The surface that the binder covered on this O-methyltransferase, an enzyme from Mycobacteriales, was made largely of loops, with short stretches of helix at its edges. Prolines and other nonpolar side chains lay among lysines, acidic residues and a histidine. The binder, a 71-residue miniprotein, rested on this mixed surface with its first two helices.

The target sequence: MSRLSYYWSLAKSATRKGDTDSANKQALVEHVTANAEPGDVDGVIKLIDEFGSKRAFLMNVGDEKGLLLDGAVARAQPRRLMELGAFCGYSGLRIARAMPPGAHLYSVEISPFNAQTATTIWQHAGVADRITAVVGALGDGKTLGRLRTEFGLGPESLDFLFIDHEHSVYLSDLELLLDAGFLREGAVVVADNVKVPGAPKYLAHMREHEGKDWRTVEHKTHLEYQSFIPDLVLESTYLGAVRG

The starting binder: SLEETLDRQEKAADIFSTIFKLMQANSGSPEKMSKLMALLLDVIDLNDNAAEVDNFDEVAQSYREKVAAVQ

Co-folded model of the target and the binder:
């Protein structure tokens, strides 16, 4: 799937309402707001994990991979963070819980519905002042500019990136951020679902660049809802541009 | 070639993504979920052998059609 085809299909997808996925997310929001105490980030995370395992096929990182994400954030101690793909807000909750005080997460999400769902979840959990939903896509010709001008992301300002959106754009979106100069040397990039659905060009790129501009730890894992299906999470440190 | 293998694996990833979307849409149907799981395992095998499948595009297209047939 080309990058243009991807953005076109996501734009069409983002305008649809009332499908089963949207209904499941609305049911999740209602479940969380009814059953988790306001401000209880741990309680919200637990309810989402239980909901995903029992009631609905959710496309969130899940608890097992969530521990990997928690650890990466805690080790990096980042101040300015970005995630690609908010979905229901689950990864944002884990990142916000693990990131140091005063840190801020920018969650880039193409679906206004998903962005609203995530924001509602973050508000209930008491972390909405630490996370900003940015509706858009890095390759849409305008969101990179908005990140710079509206949200103040300057050169080398990003310490941490979580990639968990459309598999076909993992590498190209990383390249857009590098070309824009947003990632500082030493920034940590975590990519989920590198094996299934898979981001083969991203994986090949990071392996080819090992010891050059990247240093990567490959975490062998499983799909959250299908634990017998192996998956891969990459945790990569940016070593700075390779000088030729 | 490595480039050909990566292109094949990207095609498999597209099929995976479609299967996951259908699983979300059909999570209330045990029959459809069972069919989608069987197809998921087939595509995992296709992806694992992407470099070695002689008629990859024909096999991938067959799986796309089977996936599309799941209501």
């Amino acid at each position: 799937m080309s990058r243009l085809s991807y953005y076109w299909s996501l734009a069409k997808s983002a305008t649809r309402k009332g499908d089963t996925d949207s209904a499941n997310k609305q049911a999740l929001v209602e479940h969380v707001t009814a059953n988790a105490e306001p401000g209880d980030v741990d309680g919200v995370i637990k309810l989402i994990d239980e909901f995903g395992s029992k009631r609905a096929f959710l496309m969130n990182v899940g608890d097992e991979k969530g521990l990997l994400l928690d650890g990466a954030v805690a080790r990096a101690q980042p101040r300015r963070l970005m995630e690609l793909g908010a979905f229901c807000g689950y990864s944002g909750l884990r990142i916000a819980r693990a990131m140091p005080p005063g840190a801020h997460l920018y969650s880039v999400e193409i679906s206004p519905f998903n962005a609203q769902t995530a924001t509602t979840i973050w508000q209930h959990a008491g972390v909405a002042d630490r996370i900003t939903a940015v509706v858009g896509a890095l390759g849409d010709g305008k969101t990179l500019g908005r990140l710079r001008t509206e949200f103040g992301l300057g050169p080398e300002s990003l310490d941490f990136l979580f990639i968990d959106h459309e598999h076909s754009v993992y590498l190209s979106d990383l390249e857009l951020l590098l070309d824009a100069g947003f990632l500082r040397e030493g920034a940590v990039v975590v990519a989920d679902n590198v094996k299934v659905p898979g981001a083969p060009k991203y994986l090949a790129h990071m392996r080819e660049h090992e010891g050059k501009d990247w240093r990567t730890v490959e975490h062998k894992t499983h799909l959250e809802y299908q634990s017998f299906i192996p998956d891969l999470v990459l945790e990569s440190t940016y070593l700075g541009a390779v000088r030729g | 070639s490595l480039e050909e293998t990566l292109d094949r694996q990207e095609k498999a990833a597209d099929i995976f993504s479609t299967i996951f979307k259908l699983m979300q849409a059909n999570s209330g149907s045990p029959e459809k979920m069972s069919k989608l799981m069987a197809l998921l395992l087939d595509v995992i095998d296709l992806n694992d052998n992407a470099a070695e499948v002689d008629n990859f595009d024909e096999v991938a297209q067959s799986y796309r059609e089977k996936v599309a047939a799941v209501q």

Each step below tested a substitution in the parent, meaning the best design up to that point. All structures and effects came from computation, and none was measured in an experiment.

Changing Leu6 to Phe, near the beginning of the binder's first helix, was predicted to be very harmful. The leucine had nestled against Pro200, Lys201 and Ala204 on a target helix, whereas the variant could not be placed on the target with any confidence. A rigid aromatic ring may have been too large or the wrong shape for that spot, and the leucine stayed.

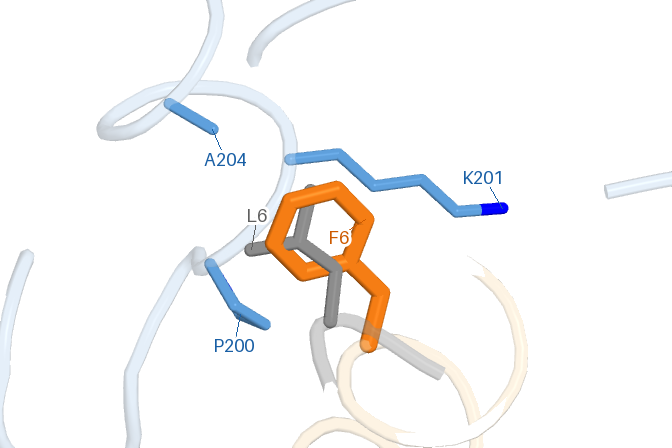
Leu6 to Phe beside target Pro200, Lys201 and Ala204, with the old side chain in gray, the new one in orange and the target's residues in blue. In every panel, a dashed line is a polar contact in that particular model; the description keeps to bonds found in a majority of the models.

Ser17 to Asn, further along the same helix, was predicted to be harmful. Both side chains only grazed the target's His167 and Pro197, so the differences appeared elsewhere: binder Phe20 lost its packing against target Phe57, and binder Gln24 lost its hydrogen bond to that residue's backbone. The larger amide may have nudged the helix without gaining anything in return. The parent kept its serine.

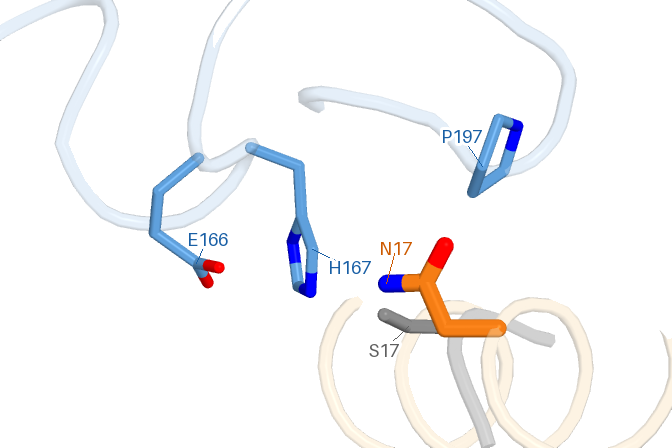
Ser17 to Asn, shown with target Glu166, His167 and Pro197.

The next step, Gln24 to Asn near the end of the first helix, was predicted to be harmless, though it brought no gain. The glutamine had formed hydrogen bonds to target Asp21 and the backbone of Phe57, and had leaned on Phe57 and Met59. Asparagine, shorter by a carbon, held on to Phe57 in both ways but no longer reached Asp21 or Met59. Those contacts apparently mattered little, and the parent was unchanged.

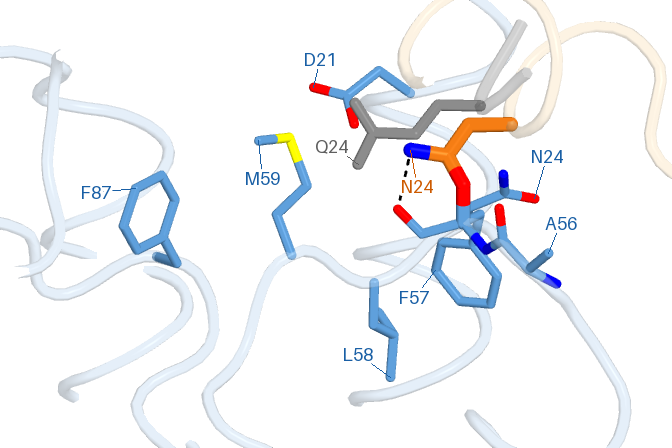
Gln24 to Asn among target residues including Asp21, Phe57 and Met59.

In the binder's second helix, Asn47 to Thr was predicted to be harmful. The asparagine had merely brushed target Lys195, and the threonine made no lasting contact. Packing was also lost further away, between binder Phe20 and target Phe57, Met37 and target Gln226, and Leu40 and target Ile229. Threonine branches close to the backbone and often fits helices poorly, so it may have disturbed how this one sat. It was not kept.

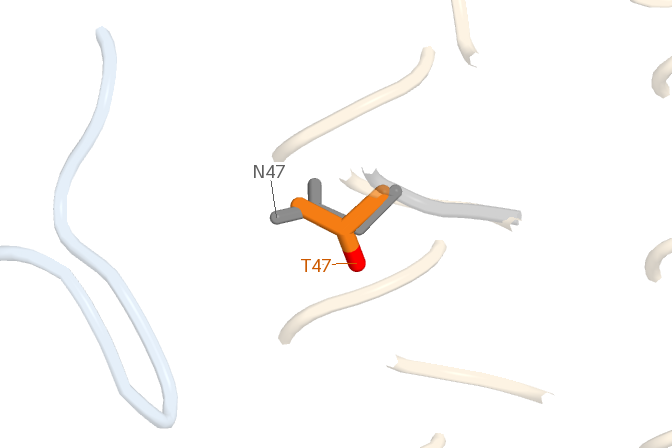
Asn47 to Thr, with the old binder superimposed on the new pose and no target residue near enough to draw.

Back on the first helix, the prediction for Gln24 to Glu was neutral. The glutamine's hydrogen bonds and its packing on target Phe57 and Met59 gave way to a contact with Leu58, and the new negative charge sat close to that of target Asp21. That even this made little difference suggested a forgiving position at the rim of the interface. With nothing gained, glutamine remained.

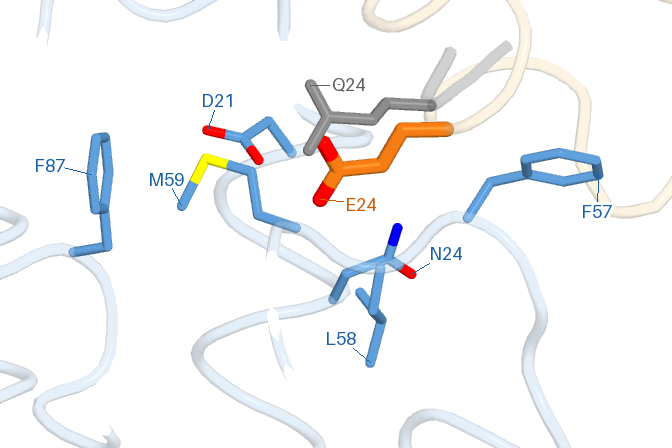
Gln24 to Glu, with target Asp21, Phe57, Leu58 and Met59 nearby.

Replacing Ala13 with His, in the middle of the first helix, was predicted to be severely harmful. The alanine's methyl group had rested on target His167, and with histidine there was no reliable bound arrangement. A small residue lets a helix lie close to its partner, and an imidazole ring probably needed more room than there was. Alanine was retained.

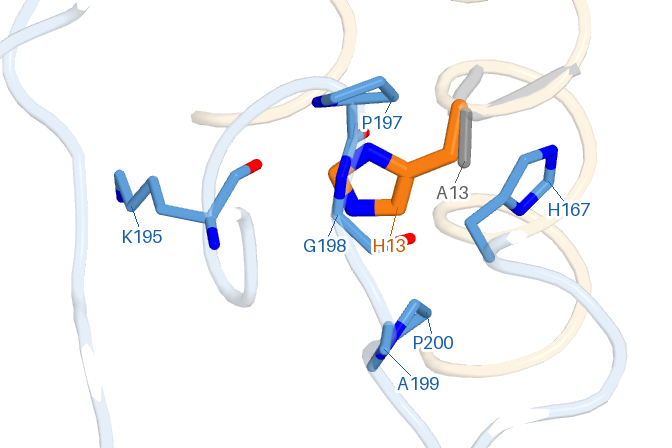
Ala13 to His, overlaid on the parent's pose near target His167, Pro197 and Gly198.

Phe16 to Lys, one turn further on, was predicted to be helpful. The phenylalanine had packed against target Val196 and Pro197. Lysine still lay along Pro197, and it added hydrogen bonds to the backbone of Lys195 and Pro197. This chemistry plausibly suited a loop with exposed carbonyl oxygens, since lysine offers a greasy stem for the proline ring and an amino tip for the backbone. Binder Ser17 also settled onto Pro197, although Gln24 lost its hydrogen bond to the target's Phe57 backbone and Leu40 came away from target Ile229. The Lys16 design became the parent.

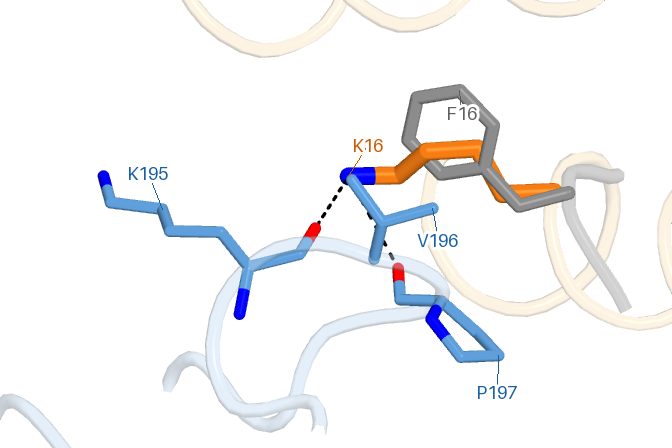
Phe16 to Lys against target Lys195, Val196 and Pro197.

On that background, Phe20 to Arg, another turn along the helix, was predicted to be helpful. In this parent the phenylalanine touched target Met59 and Leu223. Arginine gave up Met59, kept Leu223, packed on Val196 and Pro197, and formed a salt bridge with Glu224. Its long chain seemed able to do the nonpolar work of the ring while delivering a positive charge to an acidic neighbor. On the second helix, binder Leu40 regained target Ile229, and Asp48 recovered the salt bridge with target Lys195 seen in the starting design. The new parent carried both Lys16 and Arg20.

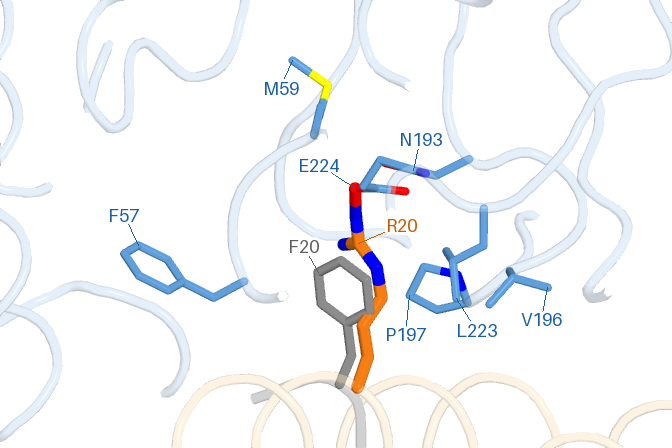
Phe20 to Arg, surrounded by target residues including Val196, Pro197, Leu223 and Glu224.

Asp14 to Asn, also in the first helix, was predicted to be harmless but no improvement. Aspartate and asparagine each formed a hydrogen bond to target His167. The two are nearly the same shape, so the position seemed to need a polar group at that distance more than a negative charge. The parent went forward with aspartate.

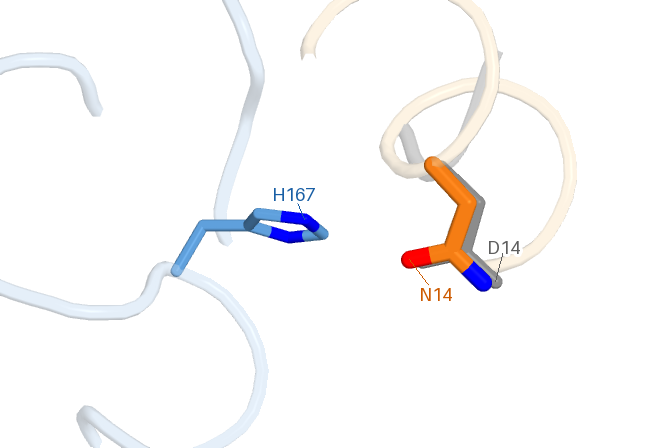
Asp14 to Asn next to target His167.

The same exchange in the second helix, Asp48 to Asn, was predicted to be very harmful. The aspartate had been paired with target Lys195 in a salt bridge, and the neutral variant had no dependable position on the target. An amide can accept a hydrogen bond from lysine but cannot balance its charge, which suggested that the charge itself helped anchor this helix. Asp48 stayed.

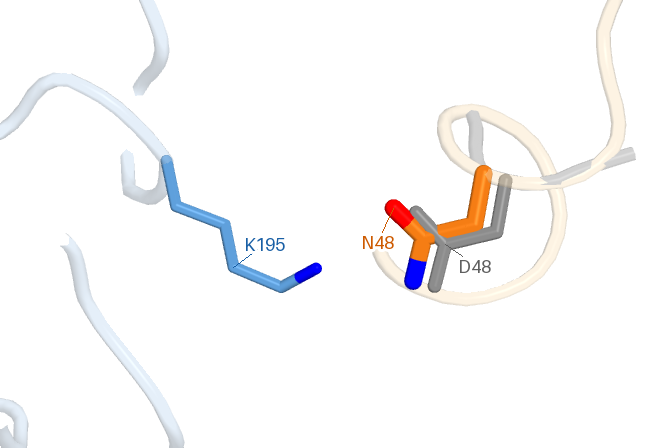
Asp48 to Asn, superimposed on the parent's pose beside target Lys195.

For Ala13 to Trp, the predicted effect was strongly harmful. In the current parent the alanine sat against target Gly198, and with tryptophan the complex could no longer be modelled convincingly. Touching a glycine means lying almost on the target's backbone, which presumably left no space for an indole, much as with histidine earlier. The substitution was dropped.

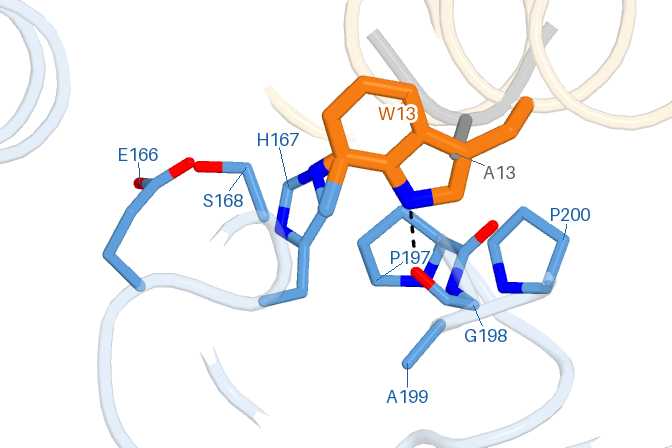
Ala13 to Trp, shown with target His167, Pro197, Gly198 and Pro200.

Lys16 to Phe, which restored the original residue with Arg20 now present, was predicted to be very harmful. The ring packed on target Pro197 but could not replace the lysine's hydrogen bonds to the loop backbone. Binder Ser17 slipped off Pro197, Leu40 lost target Val196, and Asp14 came close to the like charge of target Glu166. A new salt bridge from binder Glu10 to target Lys201 and a hydrogen bond from Arg20 to target Asn193 did not compensate. Lysine was thus favored with either residue at position 20, probably for its backbone bonds, and it was kept.

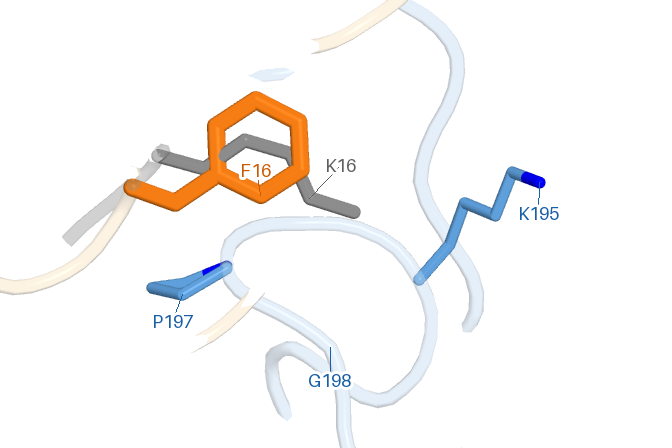
Lys16 to Phe alongside target Lys195, Pro197 and Gly198.

At the start of the first helix, Leu6 to Asp was predicted to be highly harmful. The leucine had covered target Pro200 and Ala204, and the aspartate variant yielded no trustworthy pose. Although target Lys201 was nearby, a short, charged side chain was probably a poor partner for these nonpolar residues. Taken with the phenylalanine result, this pointed to a need for both nonpolar character and the right shape, so leucine remained.

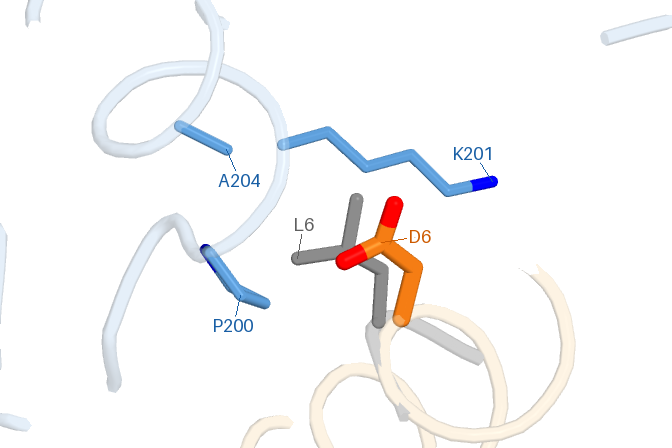
Leu6 to Asp, placed on the parent's pose near target Pro200, Lys201 and Ala204.

Next door, Asp7 to Gln was also predicted to be very harmful. The aspartate, salt-bridged to target Lys201 in the starting design, had only a faint contact with it in this parent, and glutamine had no steady contact with the target. Binder Glu10 picked up a salt bridge to Lys201, while Met37 lost target Gln226. These small shifts did not explain so large an effect, and the parent kept Asp7.

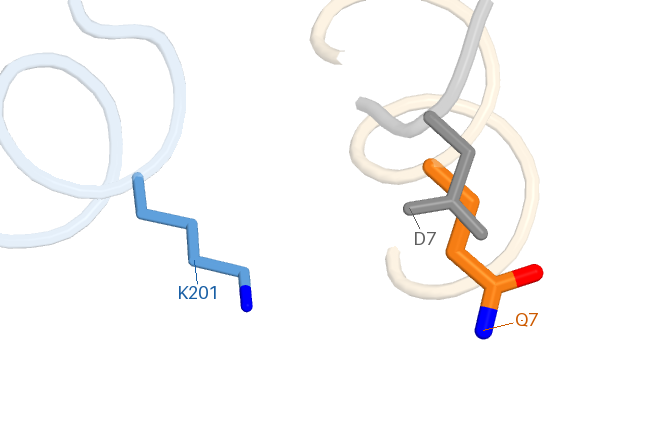
Asp7 to Gln, shown with target Lys201.

Ala13 to Leu was predicted to do great harm. Where alanine had touched only target Gly198, leucine pressed on His167, Pro197, Gly198 and Pro200. Binder Arg20 gained a hydrogen bond to target Asn193, but Asp14 lost its bond to His167. The wider contact probably reflected crowding, in keeping with histidine and tryptophan at this position, and it showed that touching more of the target need not improve a design. Alanine stayed again.

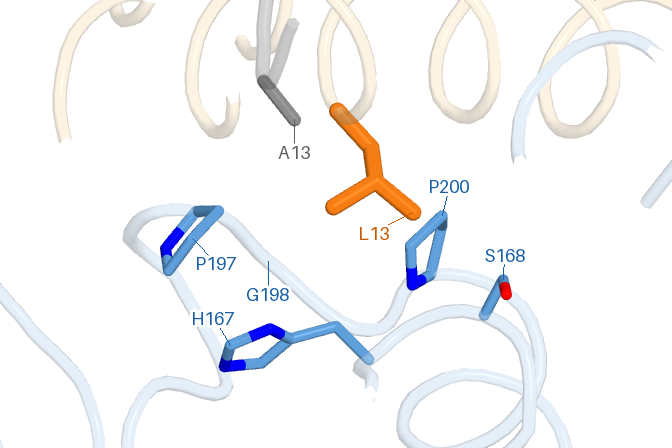
Ala13 to Leu among target His167, Ser168, Pro197, Gly198 and Pro200.

Gln9 to Arg, in the first helix, was predicted to be severely harmful. The glutamine had lain against target Pro200, and the arginine variant could not be positioned reliably. Extra length, or a positive charge near target Lys201, may have been responsible, though without a pose the cause was uncertain. Glutamine was retained.

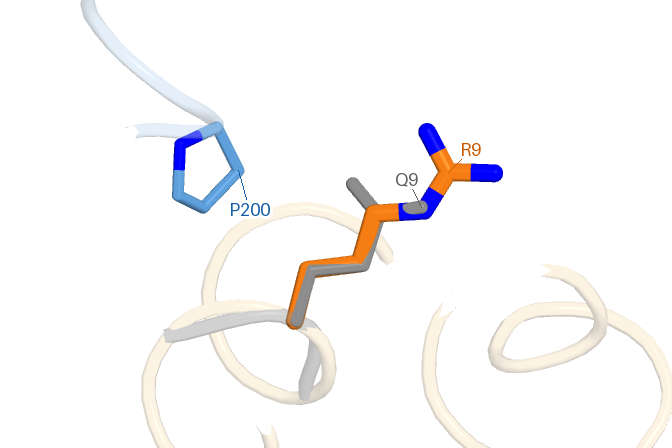
Gln9 to Arg, overlaid on the parent's pose at target Pro200.

The best design overall carried two substitutions, Phe16 to Lys and Phe20 to Arg. It was predicted to be far better than the starting binder, and its interface was modelled with confidence.

Its sequence: SLEETLDRQEKAADIKSTIRKLMQANSGSPEKMSKLMALLLDVIDLNDNAAEVDNFDEVAQSYREKVAAVQ

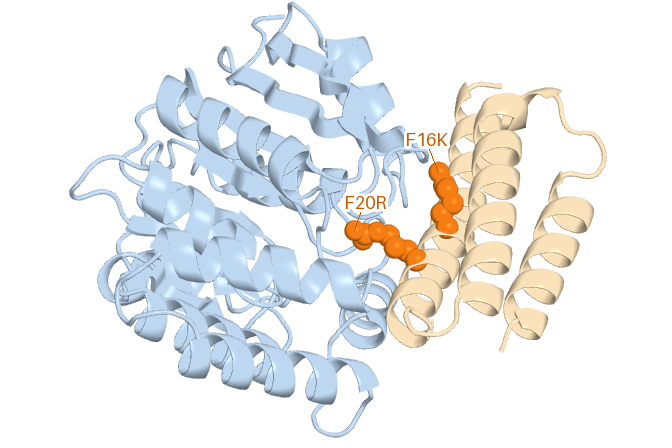
The whole final complex, with the target in pale blue, the binder in pale orange and the side chains that differ from the start as orange spheres.

What the predictions favored at the heart of this interface were long, positively charged side chains that could both pack and make polar bonds. Lysine at binder position 16 lay on target Pro197 and bonded to the loop backbone, while arginine at 20 crossed Val196, Pro197 and Leu223 to pair with Glu224. Each was preferred to phenylalanine. Around them, the predictions favored leucine at 6 over target Pro200 and Ala204, a small alanine at 13 against Gly198, and a negative charge at 48 facing Lys195. Binder Met37, Leu40, Leu41 and Ile44 supplied nonpolar packing around target Val196, Ile229 and Pro230, though they were never varied.

Binder position 14 accepted aspartate or asparagine as a partner for target His167, and position 24 tolerated glutamine, asparagine or glutamate. The changes to avoid were bulk at 13, an aromatic ring or an acid at 6, and loss of the charge at 48. For less clear reasons, the predictions also favored Asp7, Gln9, Ser17 and Asn47 over the replacements tried, so even a residue that hardly reached the target was not necessarily free to change.